# Redesigning a nanobody against integration host factor subunit alpha

Target, integration host factor subunit alpha: MALTKAEMSEYLFDKLGLSKRDAKELVELFFEEIRRALENGEQVKLSGFGNFDLRDKNQRPGRNPKTGEDIPITARRVVTFRPGQKLKSRVENASPKDE

Starting nanobody (both chains numbered sequentially): EVQLLESGGGLVQAGDSLRLSCAASGRTSGINIYGWFRQAPGKEREFVAAIMGISGPTYYADSVKGRFTISRDNAKNTVYLQMNSLKPEDTAIYYCAAIIFEIDADLSLAPVSVYWGQGTQVTVSS

Structure prediction before any mutation:
């Protein structure tokens, strides 16, 4: 099974008795909060799940493979997900599912 | 484990204001969403307001937009519901909720973990 925003909304609808519209909006705000924290240069820690970390990559030399001309690779910020120990343990202990 | 304790309910007149508080204790660092819900006599529990656990975006039910404000004091682990321009139809037991998303061992979305307070009564007379 794959985790989707629609399935998260179904859990909120069922568990909390929210309207489908409200459940969907809360899930959107949750992911928007993660995105906005990362855009602001903040690490995001999701307890029992893992961390979204930021890594800055410096500008470095690059080359156009077709022409051979130097084309610098610009500095940029990238996002990395690191699973927490609780998530790793649960995955390692899970039984394979029939598909 | 999260424990939630609401306070600030009472009897007021239409047009008055009240501020509810919800003190959170226990493992509060994992809470993804704080919410307020309410249940009037003979009705199902309904959503009132929510605030996100990291940076604090808010979301409101249509029936309370512009009148109610949810806020949070992270230093006190406390969530507030400021209720202005109260109406008789706001009469209900108000519950604080803490919502935690968890991942199941099979990497599917686990059932949402919800912790509820015991509720505080708000009564608005005409």
């Amino acid at each position: 099974m794959a985790l989707t925003k629609a399935e998260m909304s179904e859990y909120l609808f069922d568990k909390l008795g929210l309207s489908k519209r409200d459940a969907k909006e809360l899930v959107e705000l949750f992911f928007e909060e993660i995105r906005r924290a990362l855009e602001n240069g903040e690490q995001v820690k999701l307890s029992g799940f893992g961390n979204f970390d930021l890594r800055d990559k410096n500008q470095r030399p690059g080359r156009n493979p077709k022409t051979g001309e130097d084309i610098p690779i610009t500095a940029r910020r990238v996002v990395t997900f690191r699973p927490g120990q609780k998530l790793k343990s649960r995955v390692e202990n899970a039984s394979p599912k029939d598909e | 484990e999260v424990q939630l304790l609401e306070s600030g309910g009472g009897l007021v007149q239409a047009g008055d204001s009240l501020r509810l508080s919800c003190a959170a204790s226990g493992r509060t660092s994992g809470i993804n969403i704080y919410g307020w819900f309410r249940q009037a006599p003979g009705k199902e529990r309904e959503f009132v307001a929510a605030i996100m656990g990291i940076s604090g975006p808010t979301y409101y039910a249509d029936s309370v937009k512009g009148r109610f404000t949810i806020s949070r004091d992270n230093a006190k682990n406390t969530v507030y519901l400021q209720m202005n321009s109260l109406k008789p139809e706001d009469t209900a037991i108000y519950y604080c909720a803490a919502i935690i998303f968890e991942i199941d061992a099979d990497l599917s979305l686990a059932p949402v973990s919800v912790y509820w307070g015991q509720g505080t009564q708000v009564t608005v007379s005409s």

All structures and outcomes here were predicted rather than measured, and may not reflect real binding.

## Step 1

As for p.Pro111Gly, the binder was predicted to end up binding better, and the variant became the incumbent. The starting design had no reliable pose, whereas the variant docked with Gly111, in CDR3, grazing target Tyr11. So small a contact explained little; removing proline's ring may have freed the loop to fit.

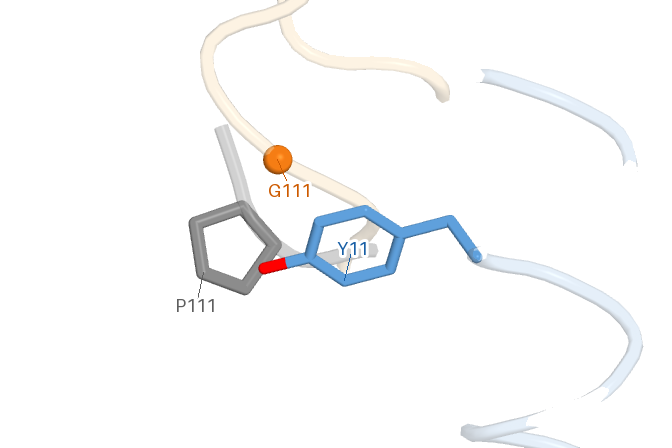
Position of p.Pro111Gly near target Tyr11, with the old side chain gray, the new one orange and target residues blue. Dashes in these pictures mark polar contacts in a single prediction; the text counts only contacts that most of the models share.

## Step 2

With p.Asn32Trp + p.Ile100His + p.Ser108Tyr in place, predicted engagement was far worse than the incumbent's. In CDR1, Asn32 had rested against target Phe30; in CDR3, Ile100 had brushed target Ser47 and Ser108 had met target Met1. No dependable pose remained, perhaps because three aromatic rings crowded the interface.

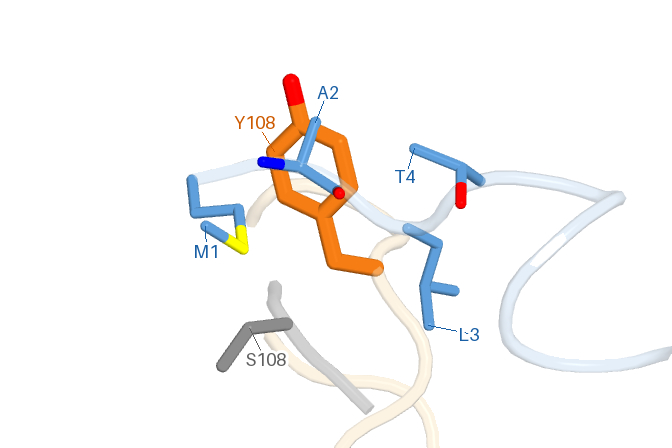
The p.Ser108Tyr change laid onto the earlier pose, with target Met1 to Thr4.

## Step 3

Predicted binding after p.Met52Ser + p.Phe101Pro + p.Glu102Pro deteriorated sharply, leaving no credible pose. Met52 in CDR2 had lain against target Leu29 and Glu33. In CDR3, Phe101 had covered target Met8, Leu12 and Phe30, while Glu102 hydrogen-bonded to target Ser47. Lost hydrophobic bulk and consecutive, rigid prolines were both plausible causes.

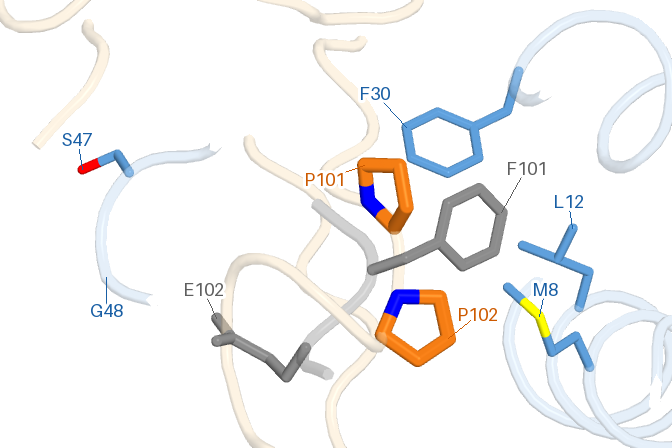
View of p.Phe101Pro + p.Glu102Pro with target Met8, Leu12, Phe30 and Ser47.

## Step 4

For p.Ala105Ser + p.Leu107Ile + p.Leu109Val, all in CDR3, modelled binding declined. Position 105 now only skimmed target Arg90. Position 107 lost target Phe49 and a backbone hydrogen bond to target Leu3, and position 109 left target Leu3, Glu7, Met8 and Tyr11. Binder Val112 gained target Leu12, but the hydrogen bonds to target Ser47 vanished, suggesting a broadly unseated loop.

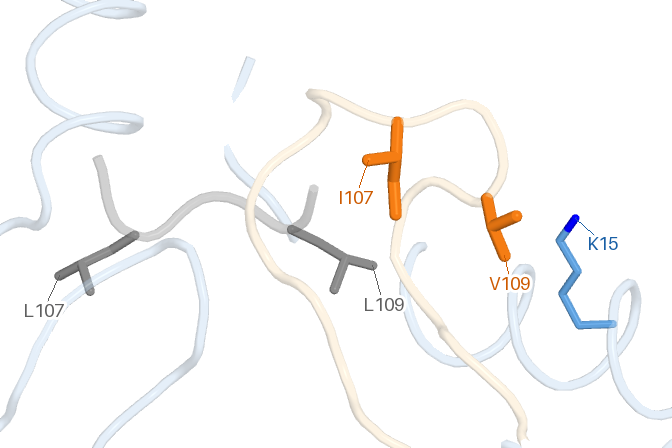
View of p.Leu107Ile + p.Leu109Val near target Lys15, with the old binder laid onto the new pose.

## Step 5

In a word, the prediction for p.Thr58Arg + p.Ile99Leu + p.Ser108Ile was worse. Thr58 in CDR2 had grazed target Leu29, while Ile99 and Ser108 in CDR3 had touched target Leu16 and Met1, respectively. The variant could not be placed reliably. Both enlargements of Ser108 had accompanied a lost pose, but neither was tested alone.

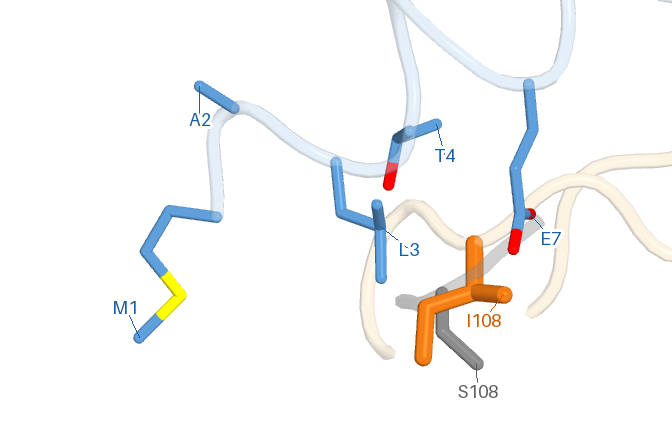
View of p.Ser108Ile with target Met1 to Thr4 and Glu7.

## Step 6

The p.Glu102His change was about neutral for predicted affinity and was not kept. Glutamate's hydrogen bond to target Ser47 gave way to a faint histidine contact, suggesting that this bond was dispensable.

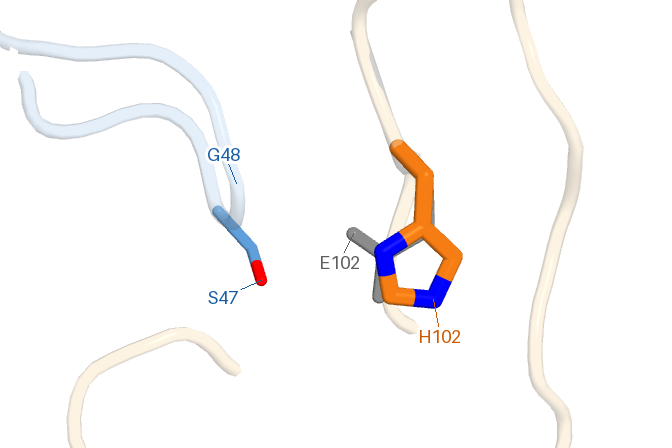
View of p.Glu102His with target Ser47 and Gly48.

## Step 7

As for p.Glu102His + p.Ile103Leu + p.Ala110Arg, the binder was expected to bind better, and this CDR3 variant became the incumbent. In a shifted pose, His102 lay against target Ser47 and hydrogen-bonded to target Asp53, an acidic partner better suited to histidine than to glutamate. Position 103 traded target Leu3, Leu46 and a backbone bond to Ser47 for target Phe30 and Phe31, good partners for leucine. Arg110 made no lasting contact, where alanine had brushed target Tyr11.

Elsewhere, binder Phe47 gained target Asp22 and Leu26, and binder Met52 gained target Phe30, while contacts with target Val44 and Phe49 lapsed. Since His102 alone had been neutral, the gain apparently required at least one of its companions.

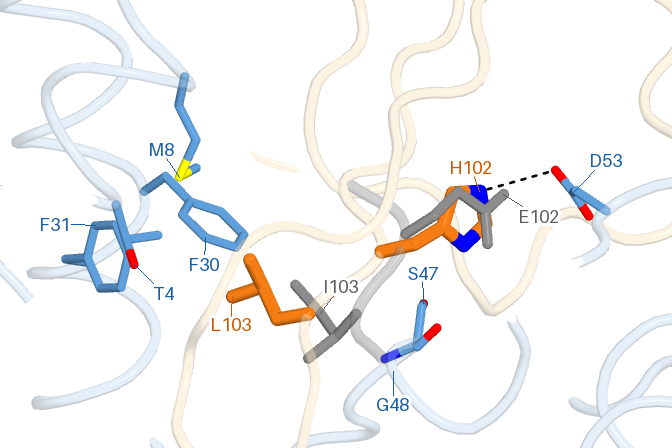
View of p.Glu102His + p.Ile103Leu with target Phe30, Phe31, Ser47 and Asp53, the old binder laid onto the new pose.

## Step 8

With p.Asn32Ser in place, the target was predicted to be engaged about as well as by the incumbent, which stayed. Despite a shift in pose, serine met target Phe30 as asparagine had, so a small side chain seemed sufficient at this CDR1 position.

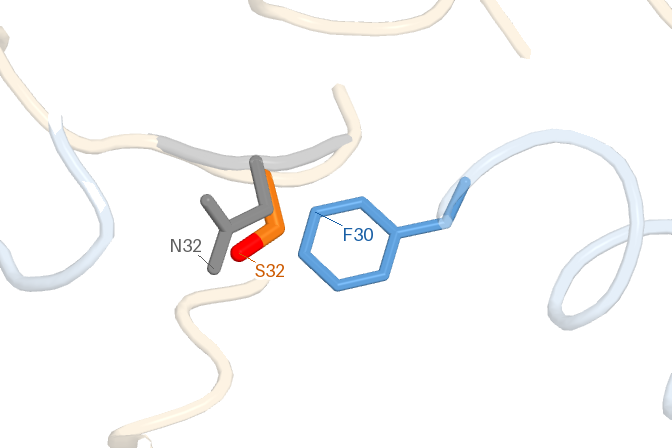
View of p.Asn32Ser with target Phe30, the old binder laid onto the new pose.

## Step 9

Modelled binding after p.Ala105Pro remained comparable, and alanine was retained. The pose moved, and this CDR3 position exchanged a glancing contact with target Arg90 for packing against target Phe81, while binder Arg110 reached target Phe49. Proline's nonpolar ring suited an aromatic neighbor but brought no evident advantage.

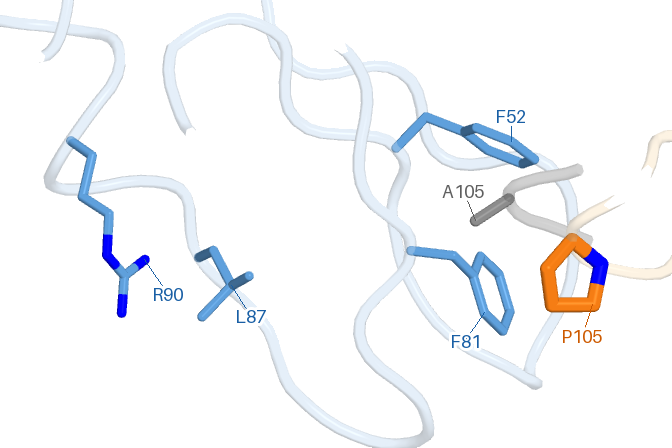
View of p.Ala105Pro with target Phe52, Phe81, Leu87 and Arg90.

## Step 10

For p.Gly30Ser + p.Ala105Pro + p.Leu109Val, predicted binding persisted largely unchanged, and the incumbent stood. Position 30 in CDR1 lost its light touch on target Ser47, and Pro105 met target Phe49. Val109 kept target Met8 and gave up Glu7, gaining target Phe31 and a backbone hydrogen bond to target Leu3. The shifted pose added contacts with target Leu12 and Leu46 but cost others along the target's Leu26 to Phe30 stretch, perhaps cancelling any benefit.

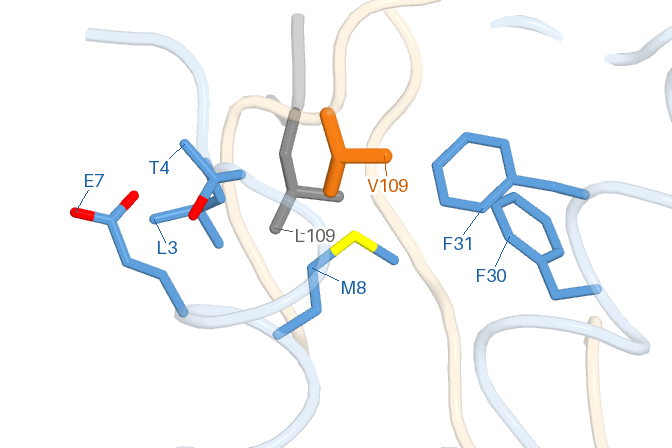
View of p.Leu109Val with target Leu3, Glu7, Met8, Phe30 and Phe31.

## Step 11

Summed up in a word, p.Ile54Leu was predicted to be neutral, and isoleucine stayed. This CDR2 residue still leaned on target Glu33 after the pose shifted, although its backbone hydrogen bond was gone. The two similarly sized side chains appeared interchangeable.

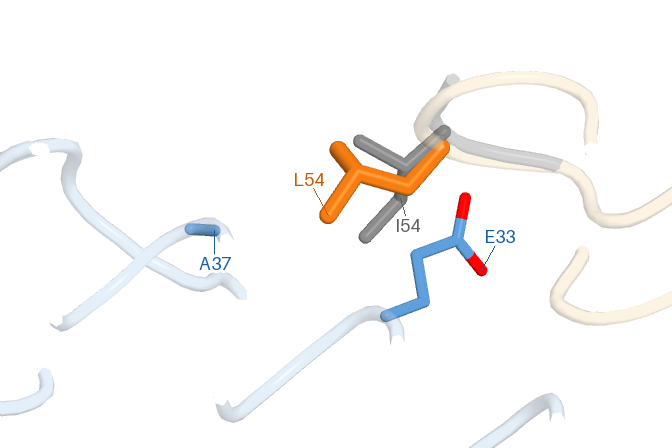
View of p.Ile54Leu with target Glu33 and Ala37, the old binder laid onto the new pose.

## Step 12

The p.Arg27Asn + p.Asn32Arg + p.Asp106Tyr combination greatly reduced predicted affinity and left no trustworthy pose. Arg27 in CDR1 had lacked a stable partner, Asn32 had touched target Phe30, and Asp106 in CDR3 had formed a salt bridge with target Arg90. Arginine at 32, like tryptophan earlier, may have been too large, although neither was tested alone.

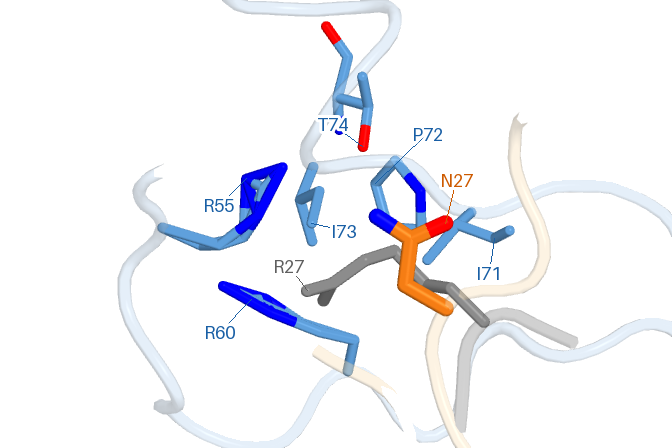
The p.Arg27Asn change laid onto the earlier pose, with target Arg55, Arg60 and Ile71 to Thr74.

## Step 13

As for p.Asp106Asn, the binder was expected to bind about as well as before, and aspartate was retained. Removing the charge broke the salt bridge with target Arg90, leaving asparagine without a regular partner in a shifted pose. Loss of that bridge alone was therefore unlikely to explain step 12.

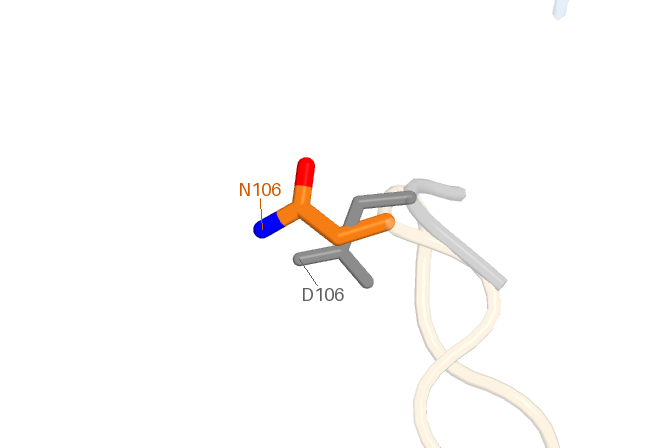
View of p.Asp106Asn, the old binder laid onto the new pose, with no target residue close enough to draw.

## Step 14

With p.Ile54Thr + p.Tyr59Glu + p.Leu107Asn in place, modelled engagement was far worse than the incumbent's, and no reliable pose emerged. Ile54 had bonded through its backbone to target Glu33, and Leu107 had contacted target Met1 and Thr4. Tyr59 in CDR2 had hydrogen-bonded to target Asp22 and spread across target Glu25, Leu26 and Leu29. Glutamate there would probably be repelled by the two acids, but all three changes removed nonpolar surface.

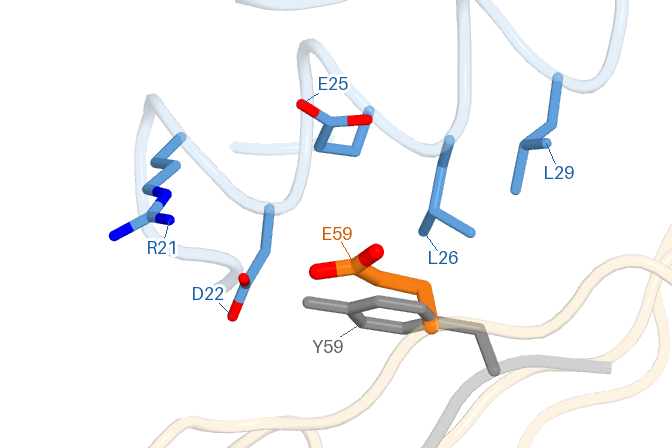
View of p.Tyr59Glu with target Asp22, Glu25, Leu26 and Leu29.

## Step 15

Predicted binding after p.Tyr115Ala deteriorated greatly, although neither residue at this CDR3 position held a lasting target contact. The pose changed: binder Phe47 left target Asp22 and Leu26, Leu103 moved from target Phe30 to Leu46 and Phe49, and Ile54 gained target Val44. The tyrosine may have braced the loop from within the nanobody.

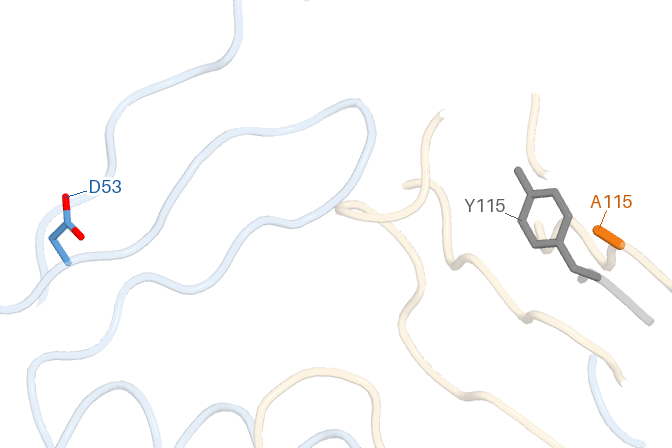
View of p.Tyr115Ala with target Asp53.

## Step 16

For p.Gly30Ser, computed binding held about level, and the incumbent remained. The pose shifted and glycine's marginal contact with target Ser47 disappeared, while the new hydroxyl found no consistent partner.

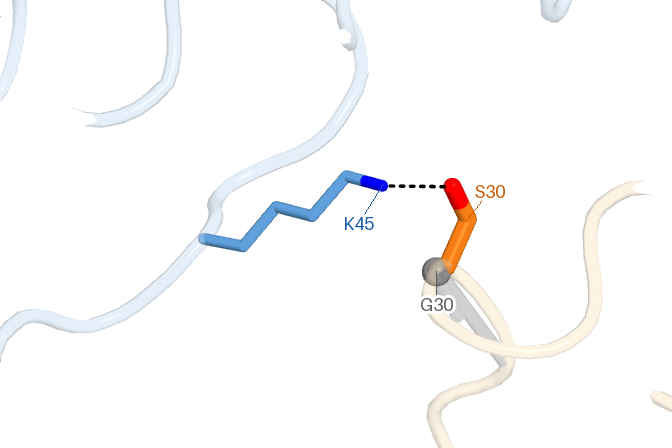
View of p.Gly30Ser with target Lys45, the old binder laid onto the new pose.

## Step 17

In a word, the prediction for p.Gly30Ser + p.Leu109Val + p.Val112Ile was better, and all three were kept. In a shifted pose, Ser30 hydrogen-bonded to target Arg76. Val109 left target Glu7, covered target Met8, Phe30 and Phe31, and made a backbone bond to target Leu3. In the same loop, Ile112 extended valine's contact with target Tyr11 to Leu3 and Met8.

Binder Ile99 gained target Leu12, and Leu103 gained target Ile34 and Leu46, while Phe47 released target Leu26 and Leu107 left target Met1 and Thr4. Ser30 and Val109 had brought no gain in step 10, so isoleucine's extra carbon may have completed the hydrophobic packing, but it was never isolated.

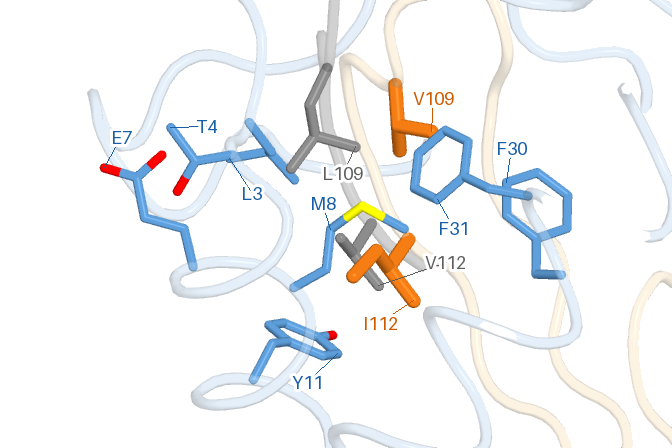
View of p.Leu109Val + p.Val112Ile with target Leu3, Met8, Tyr11, Phe30 and Phe31.

## What the predictions favored

The best design combined the changes of steps 1, 7 and 17. It had a confidently modelled interface and was predicted to bind far better than the start.

Final sequence: EVQLLESGGGLVQAGDSLRLSCAASGRTSSINIYGWFRQAPGKEREFVAAIMGISGPTYYADSVKGRFTISRDNAKNTVYLQMNSLKPEDTAIYYCAAIIFHLDADLSVRGISVYWGQGTQVTVSS

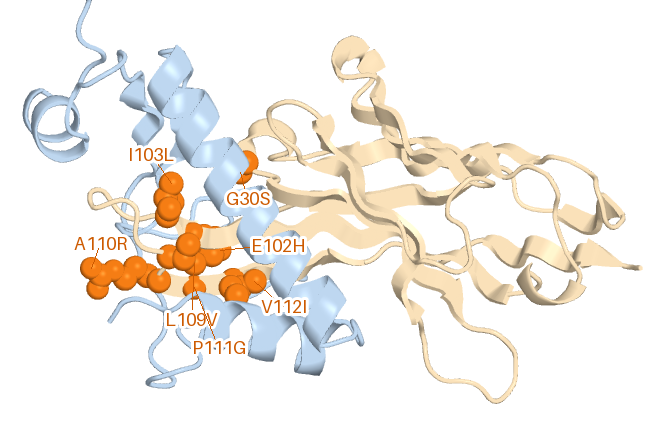
The final complex, with the target pale blue, the binder pale orange and side chains differing from the start as orange spheres.

The predictions chiefly favored hydrophobic side chains on the target's helices. Binder Phe101, Val109 and Ile112 clustered around target Met8, between them also covering Leu3, Tyr11, Phe30 and Phe31. Binder Leu103 met target Ile34 and Leu46, and Leu107 met target Leu38. Binder Ile99 and Val114, with framework Phe37, Phe47 and Trp116, covered target Leu12, Leu16 and Leu18.

Hydrogen bonds complemented this packing. The backbones of binder 103 and 109 paired with target Ser47 and Leu3, and binder Ser30 reached target Arg76. Hydroxyls suited the target's acids, with binder Ser55 at Glu33 and Tyr59 at Asp22.

The clearest change to avoid was trimming binder Tyr115 to alanine. Judging only from combined changes, the predictions also disfavored bulk at binder 32 and 108, prolines at 101 and 102, an acid at 59, and polar replacements at 52, 54 and 107. The charge at 106 appeared dispensable.